# Editing an antibody Fv against quinol monooxygenase YgiN

The target was quinol monooxygenase YgiN from Streptomyces.

Target sequence: MNALNKPQEDLRTTVVIAGRVFVPVEEVETFVAEARATSYPLAAANPGNVLMSFCVEDAATGAVTVLEQWTSQEALDRHVATPEITALLTAWGPRIRNEVRRFDVDETDLRS

Starting Fv, with each chain numbered sequentially: VH: EVQLVESGGGLVQPGGSLRLSCAASGFDISDYFMHWVRQAPGKGLEWVGWIDLYADSTDYADSVKGRFTISADTSKNTAYLQMNSLRAEDTAVYYCARLRVGRDYWGQGTLVTVSS VL: DIQMTQSPSSLSASVGDRVTITCRASQDIIGELAWYQQKPGKAPKLLIYSADKLKSGVPSRFSGSGSGTDFTLTISSLQPEDFATYYCQQEFLVSRTFGQGTKVEIK

Modelled complex:
């Protein structure tokens, strides 16, 4: 019923962000602390956030696991548009190797 | 059917002001980020700014910060670009756009000419 | 602030040629990159999103590749309707910055 009042492309697609970032070994603890301190409170306040997690996978290689789940592209965009998050992404972007991937899934997959 | 229609472009003197409108149909602008993008004659595309009505926030390119303001009137489903302290380098076709990953809608553009 | 640098700024090609355009981001943007086509007097048209995903209705001769900072748009066999200007755009931040453009002209 509700889908009939929206263009098909506007049906919300769940967005999952998953993978690893590789941080210089001496900076891995700093990165995780900053990412958590900035991202966790802002994600918790965003009603479109389902999951936000940054965890050290292997300190010896600087590997950090990233997992995020968002109810829509717009919810993720609001998160990224937050000045503190934009600053975090911009500051760390040149210093990390990013192997994170974006997965767009149908809204109904969350209920199966 | 999604449509975006810009209006309000024209000739204006340096230092002047102009307000552009972007009338949207086929979707509610309060649910999406709305963008302004401009293109100077013979030049490339330049992102100007966005508005997110849901979070009541905006952001702007450095080249226009402090001079341009993006706003909207949800009752008219219309976004606006208020341009103040206009300079010759602001001469461009101005587009409004709804830009999502994998989906885009653009208006036809409206020309702003800043000249004596 | 993410700068996008395209090359070449222009090129001349014949119908049937393979055309390659490159785009470099000033920082790692993973695969968050779009390619647009623009013809004179028209609004830009989305071709490729997420670096390598073809927009519905776009001919399969268009393809995108790359990740991190270096990206490529390829037209495998140039057609008369493909003479246009092409722009890359980062999708990593909500501030959708564009490359300077690459004009593809008929030889």
């Amino acid at each position: 019923m509700n889908a009939l009042n929206k263009p098909q492309e506007d049906l919300r697609t769940t967005v999952v962000i998953a993978g690893r970032v590789f941080v210089p070994v001496e900076e891995v603890e700093t990165f995780v602390a900053e990412a958590r301190a900035t991202s966790y409170p802002l994600a918790a306040a965003n009603p479109g956030n389902v999951l936000m997690s940054f965890c050290v996978e292997d300190a010896a290689t600087g590997a950090v696991t990233v997992l995020e789940q968002w109810t829509s592209q717009e919810a993720l965009d609001r998160h990224v548009a937050t000045p503190e998050i934009t600053a975090l992404l911009t500051a760390w972007g040149p210093r990390i190797r990013n192997e994170v991937r974006r997965f767009d899934v149908d809204e109904t997959d969350l209920r199966s | 059917e999604v449509q975006l229609v810009e209006s309000g472009g024209g000739l204006v003197q340096p230092g002047g002001s102009l307000r552009l409108s972007c009338a949207a149909s086929g979707f509610d602008i309060s649910d999406y980020f709305m963008h302004w993008v401009r293109q100077a004659p013979g030049k490339g595309l330049e992102w100007v700014g966005w508005i997110d009505l849901y979070a009541d926030s905006t952001d702007y390119a450095d080249s226009v910060k402090g001079r341009f303001t993006i706003s909207a009137d949800t009752s008219k489903n219309t976004a606006y670009l208020q341009m103040n302290s206009l300079r010759a380098e602001d001469t461009a076709v101005y587009y409004c756009a709804r830009l999502r990953v994998g989906r885009d809608y653009w208006g036809q553009g409206t020309l702003v000419t800043v000249s004596s | 602030d993410i700068q996008m640098t395209q090359s070449p700024s222009s090129l001349s090609a014949s119908v049937g040629d393979r055309v390659t355009i490159t785009c470099r981001a000033s920082q790692d943007i993973i695969g968050e990159l779009a390619w647009y086509q623009q013809k004179p007097g028209k609004a830009p048209k989305l071709l490729i999103y997420s670096a390598d995903k073809l927009k519905s209705g776009v001919p399969s001769r268009f393809s995108g590749s790359g990740s991190g900072t270096d990206f490529t748009l390829t037209i495998s066999s140039l057609q008369p309707e493909d003479f246009a200007t092409y722009y890359c755009q980062q999708e990593f931040l909500v501030s959708r910055t564009f490359g300077q453009g690459t004009k593809v002209e008929i030889k």

All structures and outcomes here came from prediction rather than measurement.

## The VL loops and CDR-H3

Carrying VL F92L, the binder probably bound no differently from the starting design, which remained the running best. The phenylalanine had rested against target L89, whereas the smaller leucine only grazed target V80. That hydrophobic contact seemed dispensable in this setting.

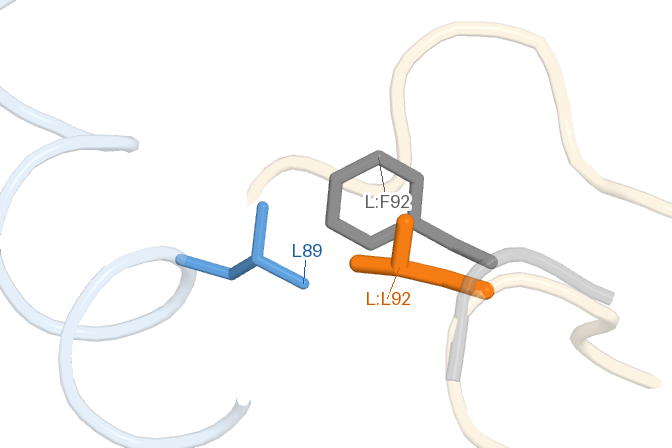
VL F92L near target L89, with the old side chain gray, the new one orange and target residues blue. The close-ups each come from a single predicted structure, whose polar contacts are dashed; a bond that most other predictions lack is treated as absent in the text.

VL E32L was predicted to enhance affinity, and it became the running best. Both side chains lay against target R102, but the glutamate had formed no salt bridge there. Leucine may have suited the arginine's hydrocarbon stem while avoiding the cost of partly burying a charge. Elsewhere, VH D31 gained a salt bridge to target R12, and VH R100 lost one to target D10.

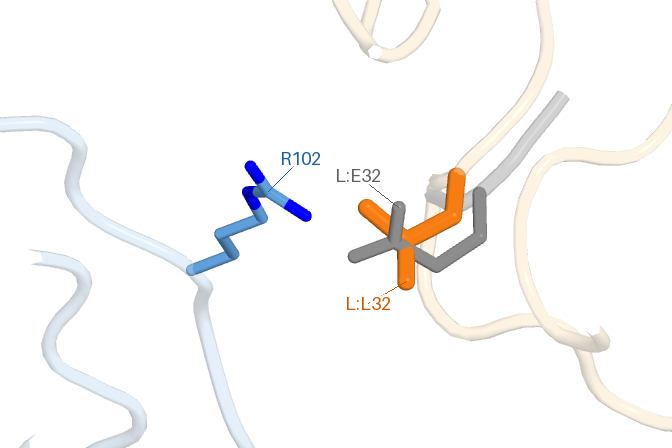
VL E32L beside target R102.

With VH G102S, the modelled association deteriorated sharply, and the edit was dropped. Neither residue held a steady target contact, although VH V101 lost its backbone hydrogen bond to target Q73 and the bridge from VH D31 disappeared. Glycine permits backbone shapes that serine disfavors, but the contacts left the size of the loss unexplained.

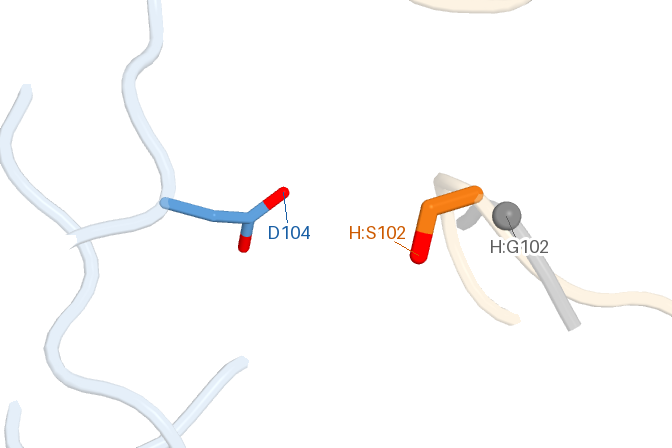
VH G102S with target D104.

The next trial, VL K53F, was predicted to reduce affinity and was discarded. The lysine had no steady partner, and the phenylalanine merely brushed target R101. Contacts elsewhere vanished, including the hydrogen bond from VH Y32 to target D10. An aromatic ring probably had little to gain at this charged edge.

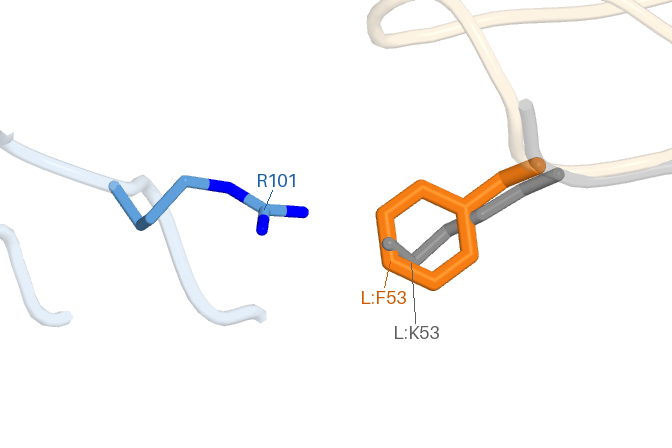
VL K53F near target R101.

Carrying VH V101P, the binder probably matched the running best, so valine stayed. Proline preserved the packing against target Q73 and R102 but lost the backbone hydrogen bond to Q73. The packing apparently mattered more than that bond.

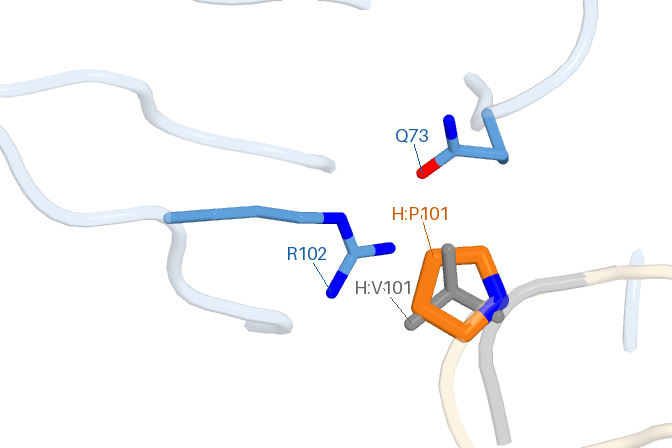
VH V101P with target Q73 and R102.

VL F92L, now tried alongside VL L32, was computed to be affinity-neutral and was not kept. Firm contact with target L89 gave way to glancing contacts with L89 and target V80, at no evident cost.

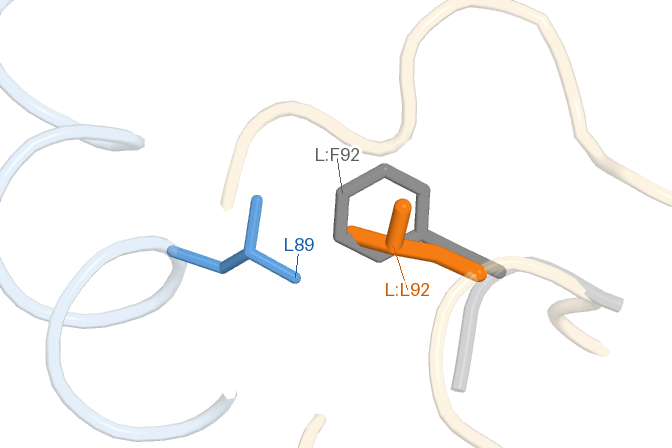
VL F92L beside target L89.

With VH R103Y, the predicted association weakened greatly, and the edit was rejected. The arginine had lain against target E9 and hydrogen-bonded to its backbone, while tyrosine found no steady partner. VH Y32 also lost its hold on target D10, although VH R100 moved in on that residue. A neutral, bulky ring may have fitted poorly beside this acidic stretch.

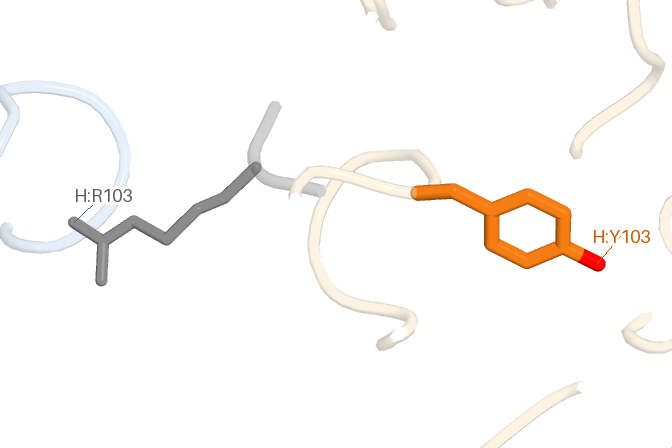
VH R103Y, with the old binder laid onto the new pose and no target residue close enough to draw.

## CDR-H1 and CDR-H2

VH G26S was classed as neutral for predicted affinity and was left behind. Glycine had only skimmed target D10, and serine made no steady contact. The bridge from VH D31 to target R12 disappeared here too, suggesting that its loss alone could not explain the earlier declines.

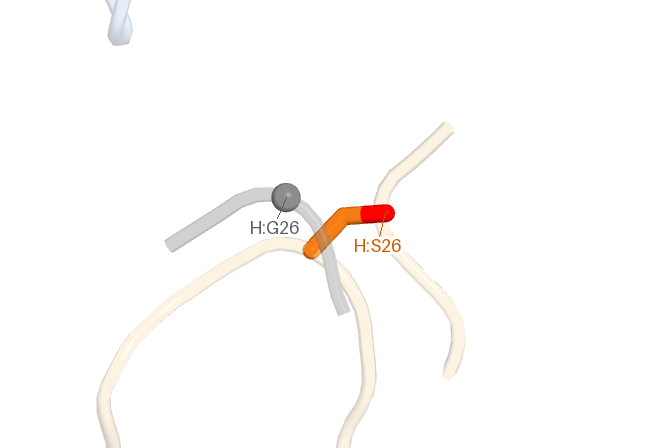
VH G26S, with no target residue close enough to draw.

Carrying VH F33Y, the binder was probably far weaker than the running best, so phenylalanine stayed. Tyrosine kept the ring's contacts with target D77 and R78 and also reached target E74. However, VH A55 lost touch with R78, and the backbone bond from VH V101 to target Q73 broke. The added hydroxyl may have crowded a snug site or been costly to bury.

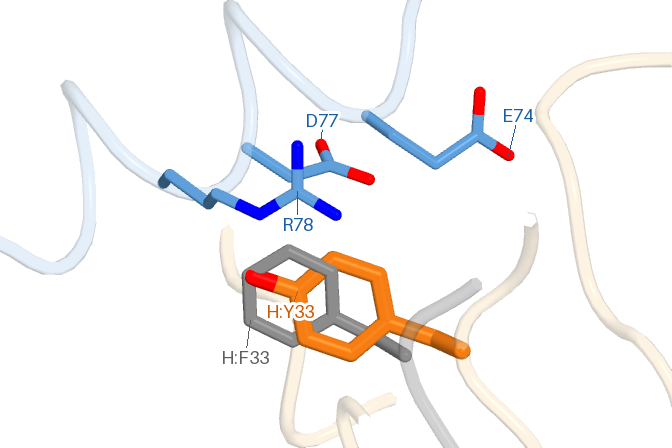
VH F33Y among target E74, D77 and R78.

VH L53V was an affinity-neutral change in the model and was not adopted. Neither side chain steadily touched the target, so shortening it presumably had little to disturb.

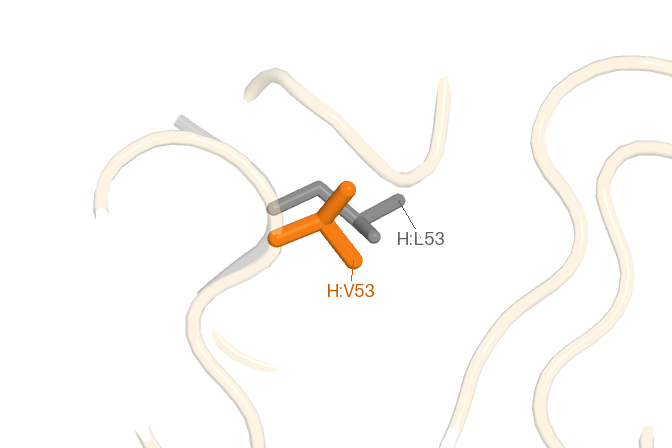
VH L53V, with no target residue near enough to show.

## CDR-L3 and CDR-H3

With VL L93W, the predicted association improved, and this design became the running best. Leucine had scarcely reached target V80 and L89, whereas tryptophan settled against both and against target T86. Its broad ring probably covered this largely hydrophobic helical patch more fully. VH R100 also regained its salt bridge to target D10.

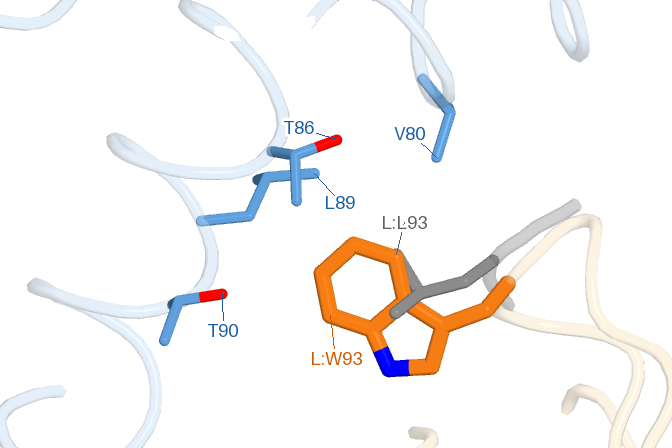
VL L93W with target V80, T86, L89 and T90.

VH G102S, retried with VL W93 present, was classed as neutral for predicted affinity and was not kept. Serine grazed target D104, where glycine had made no steady contact, and VH V101 again lost its backbone bond to target Q73. The earlier steep penalty therefore seemed to depend on the surrounding design rather than on a strict need for glycine.

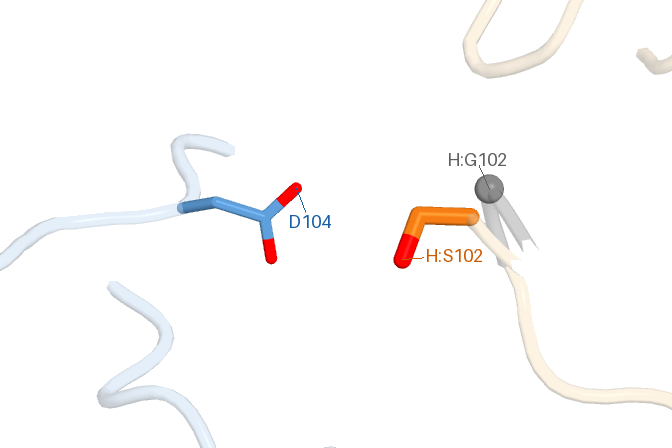
VH G102S near target D104.

Carrying VL F92L, this version of the binder was probably weaker than the running best, and phenylalanine was retained. Leucine again gave up target L89 for a light touch on target V80, and this time VL I30 also parted from target V100. An edit tolerated twice before may have become costly because the neighboring tryptophan changed how the loop sat.

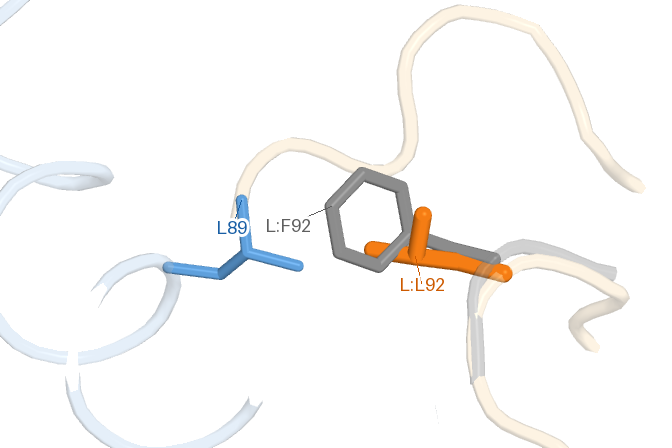
VL F92L with target L89.

## The charged patches

VH R100S was an affinity-enhancing change in the model and became the running best. The arginine had formed salt bridges with target D10 and E74 and lain against target Q73. Serine made just a hydrogen bond to E74. Around it, VH D31 and VH Y32 engaged target R12, and VH R103 shifted from target E9 to D10. The smaller residue may have let its neighbors settle more favorably, outweighing the lost bridges.

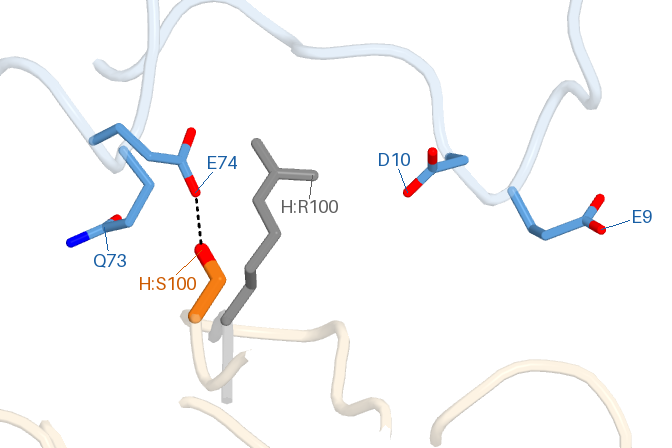
VH R100S with target E9, D10, Q73 and E74.

With VL K53R, the predicted association held, and lysine stayed. In this design the lysine sat near the like charge of target R101. Arginine gained a salt bridge to target D104 and a hydrogen bond to the backbone of target R102, but also approached R102's positive charge. Attraction and repulsion may have cancelled.

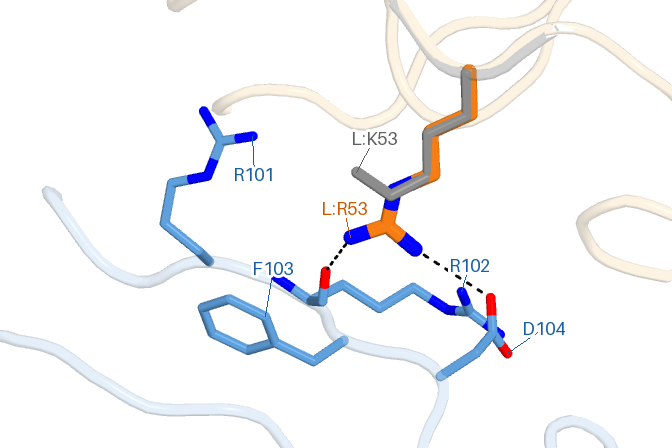
VL K53R with target R101, R102, F103 and D104.

VH R103K was predicted to be affinity-neutral and was not adopted. Arginine had touched target D10 and hydrogen-bonded to the backbone of target L11. Lysine made no steady contact, and the bridge from VH R98 to D10 also disappeared. Since tyrosine lost its contacts too and fared much worse, positive charge or flexibility may have mattered more than any particular bond, though the two edits were made in different designs.

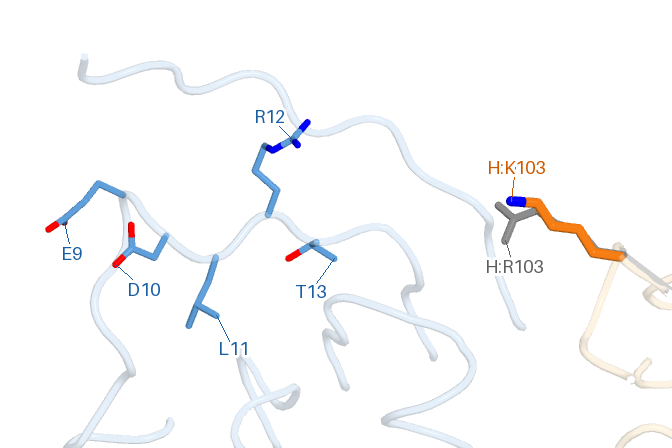
VH R103K with target E9, D10, L11, R12 and T13.

## The interface as a whole

The best design combined VL E32L, VL L93W and VH R100S. It was predicted to bind far better than the start, with a confidently modelled interface.

Final sequences: VH: EVQLVESGGGLVQPGGSLRLSCAASGFDISDYFMHWVRQAPGKGLEWVGWIDLYADSTDYADSVKGRFTISADTSKNTAYLQMNSLRAEDTAVYYCARLSVGRDYWGQGTLVTVSS VL: DIQMTQSPSSLSASVGDRVTITCRASQDIIGLLAWYQQKPGKAPKLLIYSADKLKSGVPSRFSGSGSGTDFTLTISSLQPEDFATYYCQQEFWVSRTFGQGTKVEIK

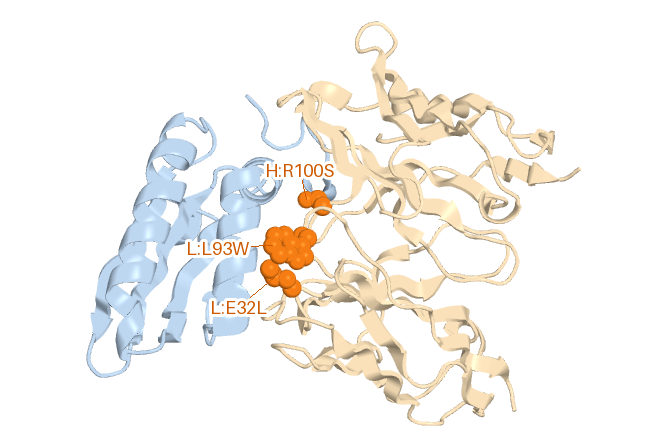
The final complex, with the target pale blue, the binder pale orange and side chains that differ from the start as orange spheres.

The predictions favored broad aromatic cover of target V80, T86 and L89, supplied by VL W93 with VL F92 kept beside it. They also favored nonpolar packing against target R102, from VL L32 and VH V101, and phenylalanine at VH 33 against target D77 and R78. Salt bridges from VL R96 to target D77 and from VH D52 to target R78 flanked that ring, though neither was tested by an edit.

At the target's acidic residues, the predictions favored a small polar side chain at VH 100 facing E74 and a flexible positive one at VH 103 near D10, which VH R98 bridged in the final model. They argued against tyrosine at VH 33 or VH 103 and phenylalanine at VL 53, while serine at VH 102 was neutral at best. Additional salt bridges did not reliably raise predicted affinity, and the effect of an edit could change once other positions had changed.